An arginine, set on a helix beside a patch of isoleucines, is the most distinctive residue at this site on a response regulator from Telluribacter. Farther along that helix lies a cluster of glutamates.

Target sequence, possibly one domain of the protein: MSQAFSLLLTTIYYKIVSNLFISVTFADIYPNIKRKSMRNRTCLLIDDDTEEHEIFTIAMIRLNPFLNCVTLSSGTGAVEKLRNDPGFTPDFIFLDLNMPGMDGKQCLAHLKNIERLQKVPVIVFSTSSNEKDVKDTMNLGSTGYVVKPDSISELVGTLSLIINTPKQVQPHFFFPKSRV

Starting minibinder, 64 residues: MSQEERRRKARIELLKELKSLRDEMIKGEATEEDEILFYFLMVVKEKARENDPSMDELVKKYFL

Predicted structure:
């Protein structure tokens, strides 16, 4: 167990350090942990800020280390990858609004035009609580809007609600910034 | 809160959780899931340290 865990951590560390997408699941390395790996869903963050990639990755690991957490640094790069790699279909897309070049609203519009992504939730994940941005992104087809929480514990809780809530009836949701 | 302040807070919370998990592992009270979480979070800690020497100060204060 611990030697196999050390190999897994080395593999994940190497992929993170080299900016490779994490495509290896626990089932590929630890076949005896099948129950966890069969729930292995992919969450994509599109955000130009590598500090936000770190925060999101910490939160996703705390929520469930068996989730595949993929981060991309630009709207243009994300759209290009999703159009050109049909084998890559995330289960959730978290999208920042303030990015250079292709901003988040432009990116959202492009993502909603990709047919295989039509049922994939795209959640805006932004520091902005601007009501216009909330309405605009809802009208562009976002599933919800999250104002980035100040603490990682709040972020874990919010992400848990989003990822684990059944999608029987899906009103557009809004998570405002928590007030202490 | 700035992006830098959010990241610093996240790093402090990361280190506190790592210390708690390590303490449970030393006592022999950690579950397999706790050990998995510990090793995944250690990877994040090492990547953060590699790219930012200010992380060493946080490690000393909150993990060591």
């Amino acid at each position: 167990m611990s030697q196999a865990f050390s190999l897994l951590l080395t593999t994940i560390y190497y992929k993170i350090v080299s900016n490779l997408f994490i495509s290896v699941t626990f089932a590929d390395i630890y076949p005896n942990i099948k129950r966890k790996s069969m729930r292995n869903r992919t969450c994509l963050l599109i955000d130009d800020d590598t500090e936000e990639h770190e925060i999101f990755t910490i939160a996703m690991i705390r929520l469930n280390p068996f989730l595949n957490c993929v981060t991309l640094s630009s709207g243009t790069g994300a759209v290009e990858k999703l159009r050109n790699d049909p084998g890559f279909t995330p289960d959730f897309i978290f999208l920042d609004l303030n990015m250079p070049g292709m901003d988040g609203k432009q990116c959202l519009a492009h993502l909603k035009n990709i047919e295989r992504l039509q049922k994939v939730p795209v959640i805006v994940f932004s520091t902005s609580s601007n009501e216009k941005d909330v309405k605009d992104t809802m009208n562009l087809g976002s599933t919800g809007y999250v104002v980035k929480p100040d603490s990682i514990s709040e972020l874990v809780g919010t992400l848990s609600l989003i990822i684990n809530t059944p999608k029987q009836v899906q009103p557009h949701f809004f998570f405002p910034k928590s007030r202490v | 809160m700035s992006q830098e302040e959010r990241r610093r807070k996240a790093r402090i919370e990361l280190l506190k959780e790592l210390k708690s998990l390590r303490d449970e592992m030393i006592k022999g009270e950690a579950t397999e899931e706790d050990e998995i979480l510990f090793y995944f979070l250690m990877v994040v800690k090492e990547k953060a340290r590699e790219n930012d020497p200010s992380m060493d100060e946080l490690v000393k204060k909150y993990f060591l």

The binder's first helix runs past the target's Glu51, Glu52, Glu54 and Arg62, while its second covers Ile58, Ile61 and hydrophobic residues near the target's N-terminus. Nothing here has been assayed; all structures and effects on binding are model predictions. Each design makes one substitution in the working design, the best so far, and is compared with it.

## Design 1: E35F

Binder Glu35, on the second helix, only grazes the target's Phe5. With phenylalanine there, the modelled interface improves, and E35F is carried forward. The ring rests on target Leu9, while binder Tyr39 moves from Leu9 to target Phe26. Added hydrophobic contact may help, although the neighbours rearrange too much to credit the ring's packing alone.

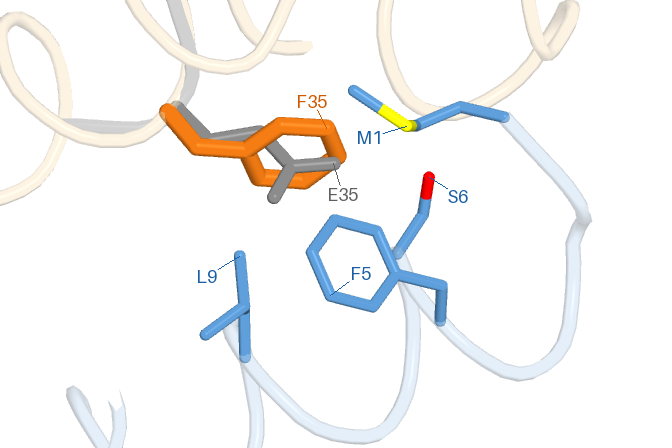
E35F beside target Met1, Phe5, Ser6 and Leu9, with the old side chain gray, the new one orange and target residues blue. The close-ups each come from a single predicted structure, whose polar contacts are dashed; the description keeps to bonds found in a majority of the models.

## Design 2: L37F

Leu37, also on the binder's second helix, lies against target Ile61. Phenylalanine is expected to reduce affinity sharply, so leucine stays. The variant has no reliable pose, which leaves its contacts unknown. A broad, rigid ring may not fit where leucine does.

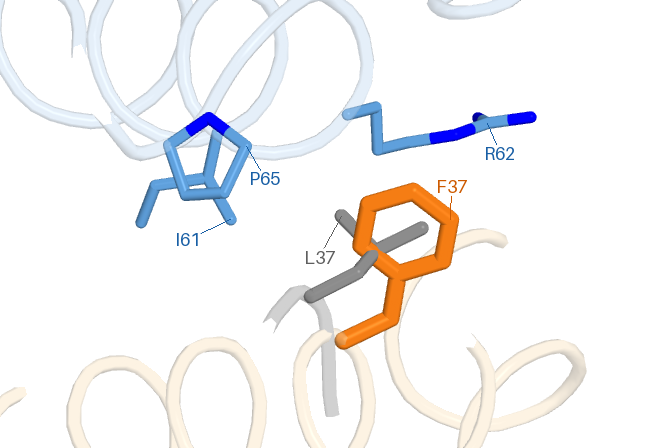
L37F with target Ile61, Arg62 and Pro65.

## Design 3: I36L

This substitution moves a side-chain branch at binder Ile36, which touches target Phe26, Pro65 and Phe66. The modelled interface deteriorates, and isoleucine is retained. Leucine keeps those partners and adds target Tyr30, but binder Tyr39 loses target Phe26 and binder Phe40 loses target Ile33. The altered shape seems to cost the neighbours more than it gains.

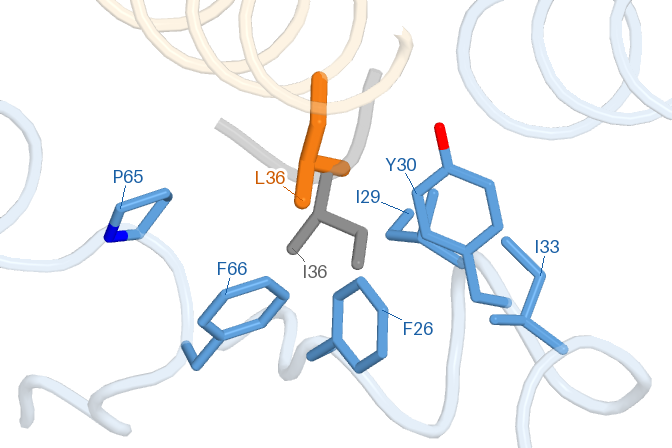
I36L among target Phe26, Ile29, Tyr30, Ile33, Pro65 and Phe66.

## Design 4: A48E

Ala48, late in the binder's second helix, makes only faint contact with target Glu54. A large loss of affinity is predicted for glutamate, and the substitution is dropped. No dependable pose emerges. The space may be too tight for a longer side chain, and an acid beside Glu54 could add repulsion.

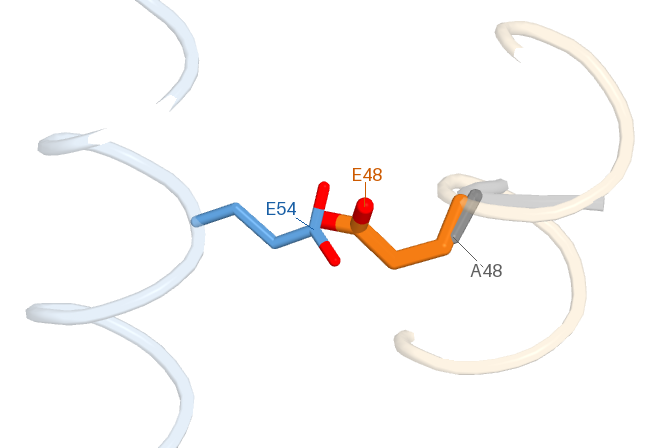
A48E near target Glu54.

## Design 5: L37Y

Tyrosine now replaces binder Leu37, the neighbour of target Ile61. The modelled interface deteriorates badly, leaving the working design unchanged. As with phenylalanine, the binder cannot be placed with confidence. The hydroxyl offers no rescue, which points to the shared ring as the problem.

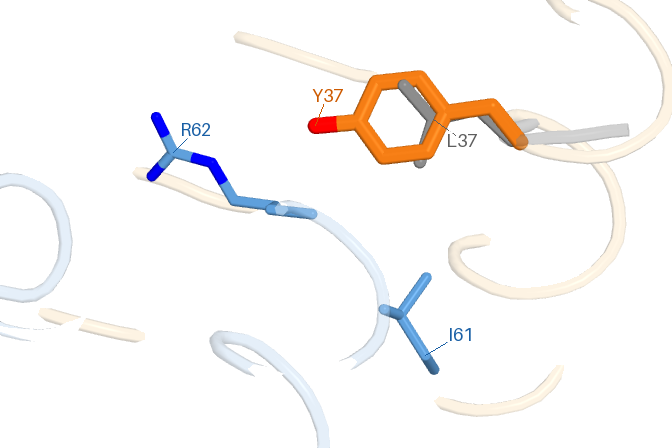
L37Y alongside target Ile61 and Arg62.

## Design 6: F40N

Binder Phe40 reaches from the second helix to target Ile33, Ile61 and Pro65. Asparagine is expected to enhance affinity, and F40N joins the working design. The smaller residue still touches Ile61 and Pro65. On the first helix, binder Arg11 settles against target Glu54, while binder Glu13 loses its hydrogen bonds to target Ser153. The contacts give no clear explanation, but a compact polar group may suit this spot better than hydrophobic bulk.

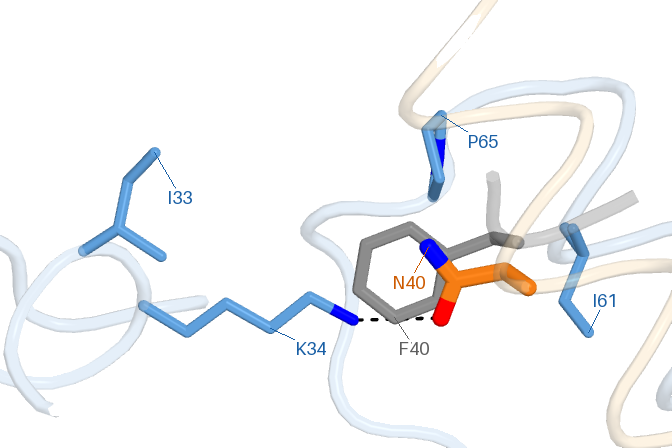
F40N with target Ile33, Lys34, Ile61 and Pro65.

## Design 7: F38V

In the working design, Phe38 on the binder's second helix leans on target Ile16. Shortening it to valine is expected to reduce affinity greatly, so the ring stays. The model finds no convincing pose. Valine may be unable to reach Ile16, or the ring may also support the binder's own fold.

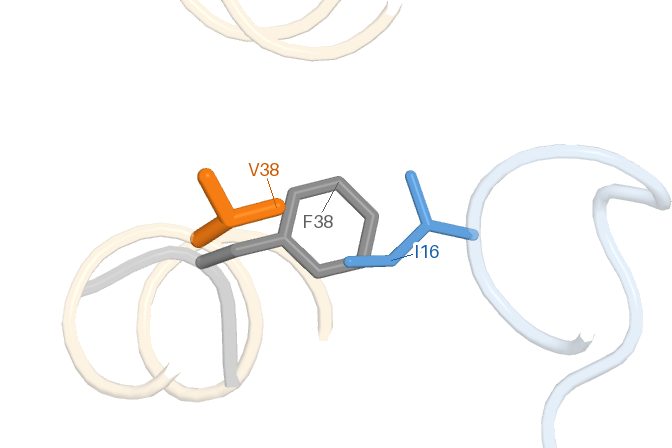
F38V next to target Ile16.

## Design 8: F35V

Binder Phe35, by now in contact with target Leu9, Ile12 and Phe26, becomes valine. The modelled interface deteriorates, and phenylalanine is kept. Valine scarcely reaches Leu9, and binder Tyr39 picks up Ile12. Lost packing may be only part of the cost, since valine's branch next to the backbone also suits helices poorly.

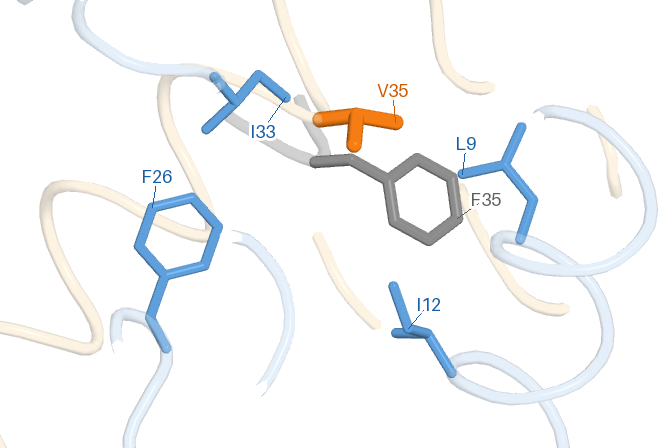
F35V among target Leu9, Ile12, Phe26 and Ile33.

## Design 9: V44Y

Val44 on the binder's second helix sits against target Ile58. Predicted affinity falls with tyrosine, which is not adopted. The ring spreads over target Glu54, Thr57, Ile58 and Ile61, but other contacts loosen: binder Ile36 leaves target Pro65, binder Asn40 leaves Ile61, and binder Glu17 loses its packing against target Arg62. The ring probably props the helix away from the surface.

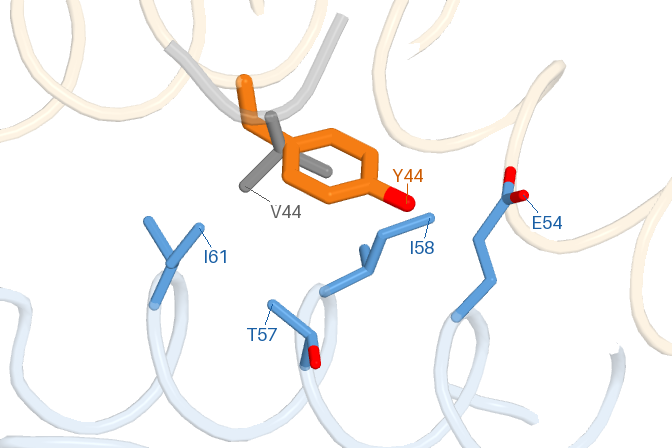
V44Y with target Glu54, Thr57, Ile58 and Ile61.

## Design 10: R6N

Arg6, on the binder's first helix, forms a salt bridge with target Glu52, touches Ile55 and hydrogen-bonds to the backbone of Pro149. With asparagine the modelled interface deteriorates severely, so arginine remains. No trustworthy pose is left to inspect. A short, neutral amide presumably lacks both the charge to pair with Glu52 and the length to reach the neighbouring loop.

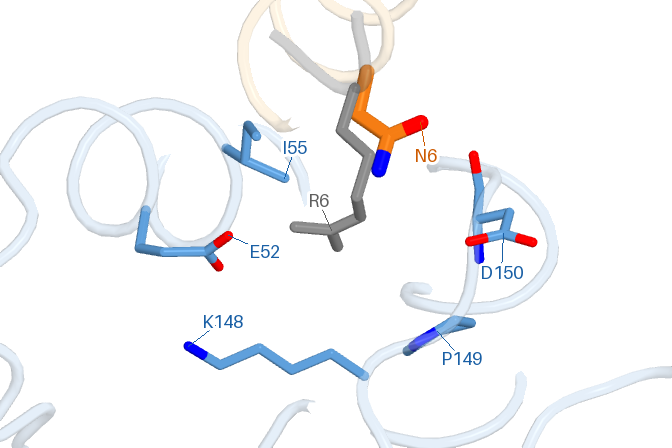
R6N with target Glu52, Ile55, Lys148, Pro149 and Asp150.

## Design 11: F35E

Binder Phe35, resting on target Leu9, Ile12 and Phe26, reverts to the starting glutamate. Predicted affinity is about the same, and the working design keeps phenylalanine. The pose shifts: Glu35 just brushes target Tyr30, binder Tyr39 takes up Ile12, and binder Gln3 trades target Glu52 for Asp49 and Glu51. The rearrangement may compensate for the missing ring, whose earlier advantage appears to depend on context.

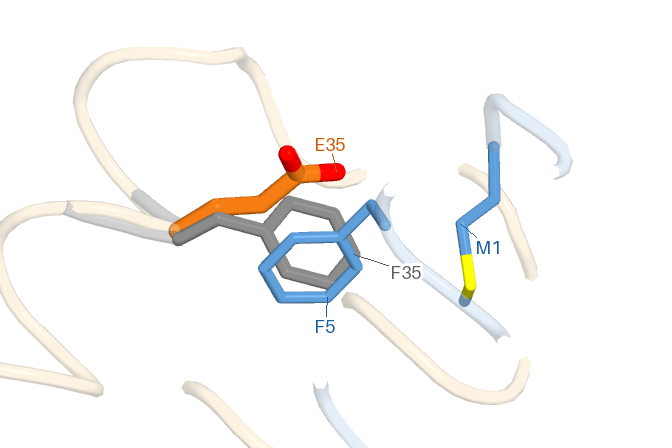
F35E near target Met1 and Phe5.

## Design 12: Q3S

Gln3, at the start of the binder's first helix, lies against target Glu52 and hydrogen-bonds to it. Serine is expected to enhance affinity substantially, and Q3S is carried forward. Ser3 hydrogen-bonds to target Asp49 and Glu51 while still touching Glu52. Binder Arg7 gains a salt bridge with target Glu54, and binder Arg6 gives up target Ile55 and Pro149, moving toward Asp150 and the like-charged Lys148. The short hydroxyl side chain probably lets the helix tip seat more snugly among the acids.

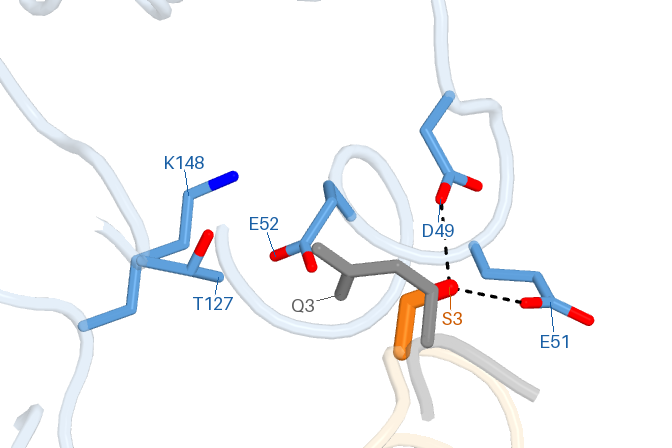
Q3S among target Asp49, Glu51, Glu52, Thr127 and Lys148.

## Design 13: E32Q

This substitution removes the charge from Glu32, which opens the binder's second helix and touches target Phe5. The modelled interface holds steady, and glutamate stays. Gln32 contacts target Tyr30 instead, as does binder Phe35. Charge seems to matter little at this edge.

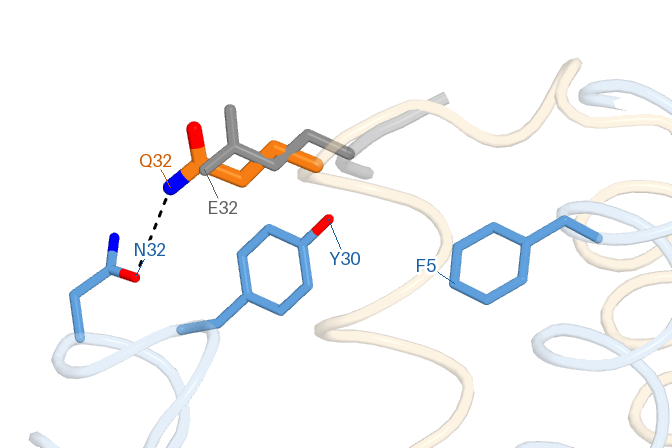
E32Q with target Phe5, Tyr30 and Asn32.

## Design 14: E17I

Glu17 on the binder's first helix makes a salt bridge with target Arg62. Isoleucine leaves predicted affinity essentially unchanged and is not taken up. It lies against Arg62, so nonpolar contact may stand in for the ion pair, which can be worth little when exposed to water.

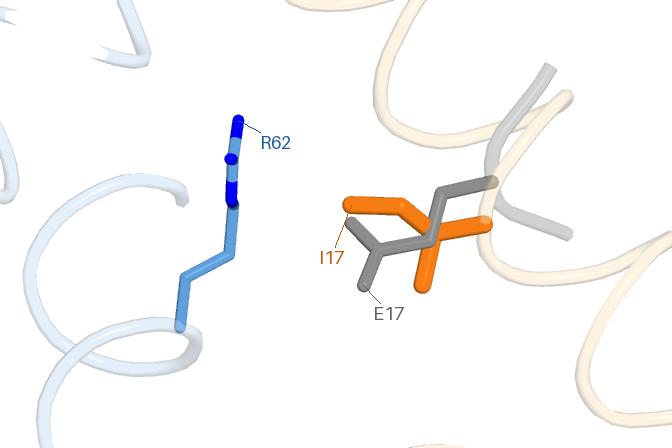
E17I beside target Arg62.

## Design 15: E46D

Glu46, on the binder's second helix, has no consistent partner on the target. With aspartate, no real change in affinity is expected, so the working design stands. Asp46 skims target Ile22, and binder Phe35 gains target Phe5. The position is probably too peripheral for a shorter acid to matter.

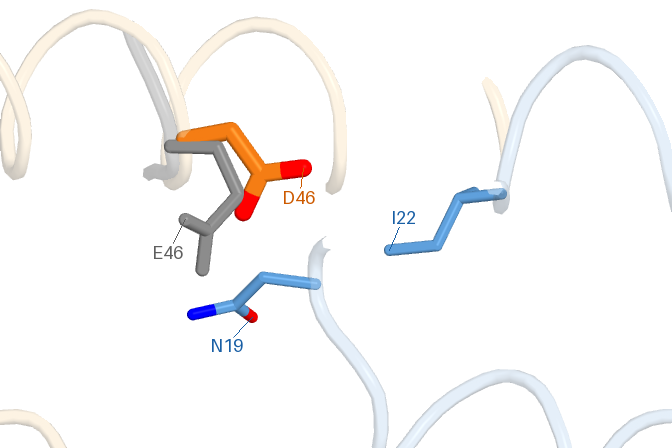
E46D near target Asn19 and Ile22.

## Design 16: N40L

Binder Asn40, touching target Ile61 and Pro65, is exchanged for leucine, which is similar in shape but nonpolar. The modelled interface deteriorates, and asparagine is retained. Leucine has the same partners, and binder Arg6 regains target Ile55, so the contacts do not account for the decline. With phenylalanine also behind asparagine, the position appears to prefer polarity despite its hydrophobic neighbours.

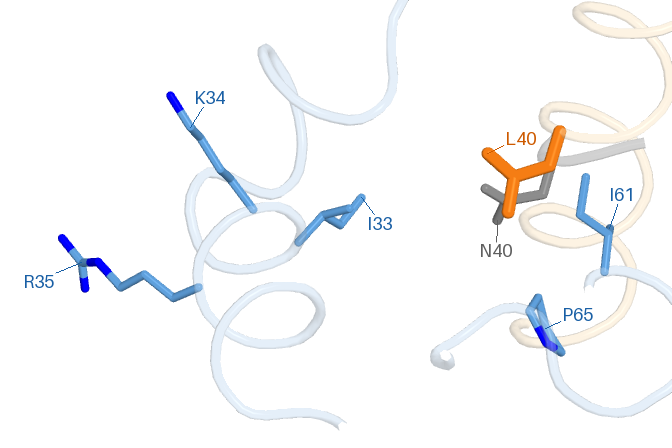
N40L with target Ile33, Lys34, Arg35, Ile61 and Pro65.

## Design 17: L37K

Lysine takes the place of binder Leu37, which still rests on target Ile61. The modelled interface neither improves nor deteriorates appreciably, and leucine stays. Lys37 lies along target Arg62 and Pro65 and hydrogen-bonds to the Arg62 backbone. Binder Glu33 gains target Pro65 and Phe66, but binder Glu17 loses its salt bridge with Arg62. A flexible chain can apparently find room that the aromatic rings cannot.

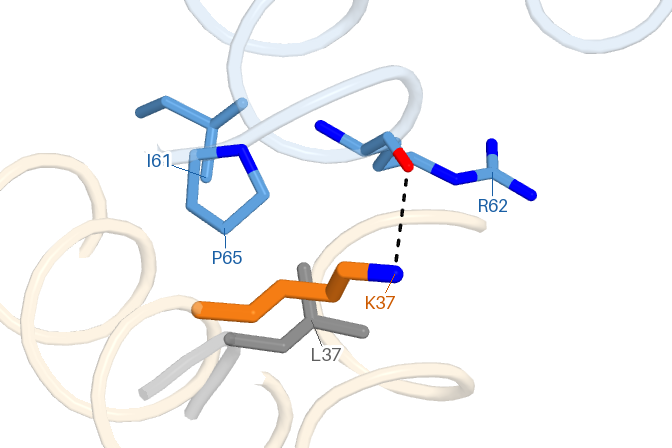
L37K with target Ile61, Arg62 and Pro65.

## Design 18: A48Y

Binder Ala48, hardly in contact with target Glu54, becomes tyrosine. This is expected to reduce affinity markedly, and alanine is kept. The ring presses on Glu54 and the pose shifts: target Ile61 exchanges binder Asn40 for Val44, and binder Glu32 loses target Phe5. Since neutral tyrosine and acidic glutamate both fare badly, size is the likelier common cause.

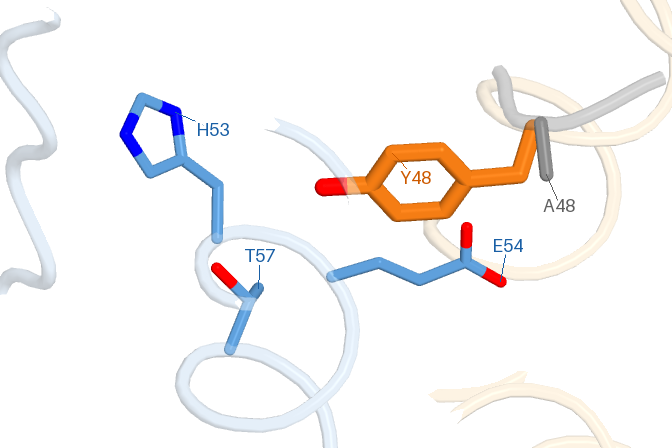
A48Y near target His53, Glu54 and Thr57.

## What the target wants

The best design overall is design 12, which combines E35F, F40N and Q3S. Its interface is confidently modelled, and its predicted affinity is far above that of the start.

Final sequence: MSSEERRRKARIELLKELKSLRDEMIKGEATEEDFILFYNLMVVKEKARENDPSMDELVKKYFL

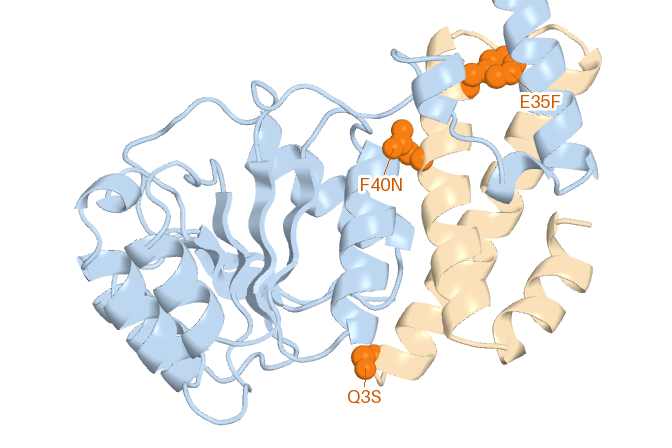
The final complex, with the target pale blue, the binder pale orange and side chains that differ from the start as orange spheres.

At the target's acidic cluster, the predictions favor a short hydrogen-bonding residue at binder position 3 and a long, positive one at position 6. Ser3 engages target Asp49 and Glu51, and Arg6 pairs with target Glu52. Binder Arg7 and Arg11 add salt bridges to the cluster, though neither is varied here.

Across the hydrophobic surface, the predictions favor fit over bulk. Binder Ile36 suits target Pro65 and Phe66, Val44 suits target Ile58, and the large Phe38 suits target Ile16. Beside target Ile61, position 37 accepts leucine or lysine, while position 40 does best with polar asparagine. Position 48 should stay small. Phenylalanine at 35 is a milder preference, since glutamate matches it in a later background.

The substitutions predicted to cost most are rings at 37, larger residues at 48, and shortening Arg6 or Phe38. Leucine at 36 or 40, valine at 35 and tyrosine at 44 are also disfavored. Binder positions 17, 32 and 46 tolerate the changes tried, so even the salt bridge to the target's prominent Arg62 appears replaceable.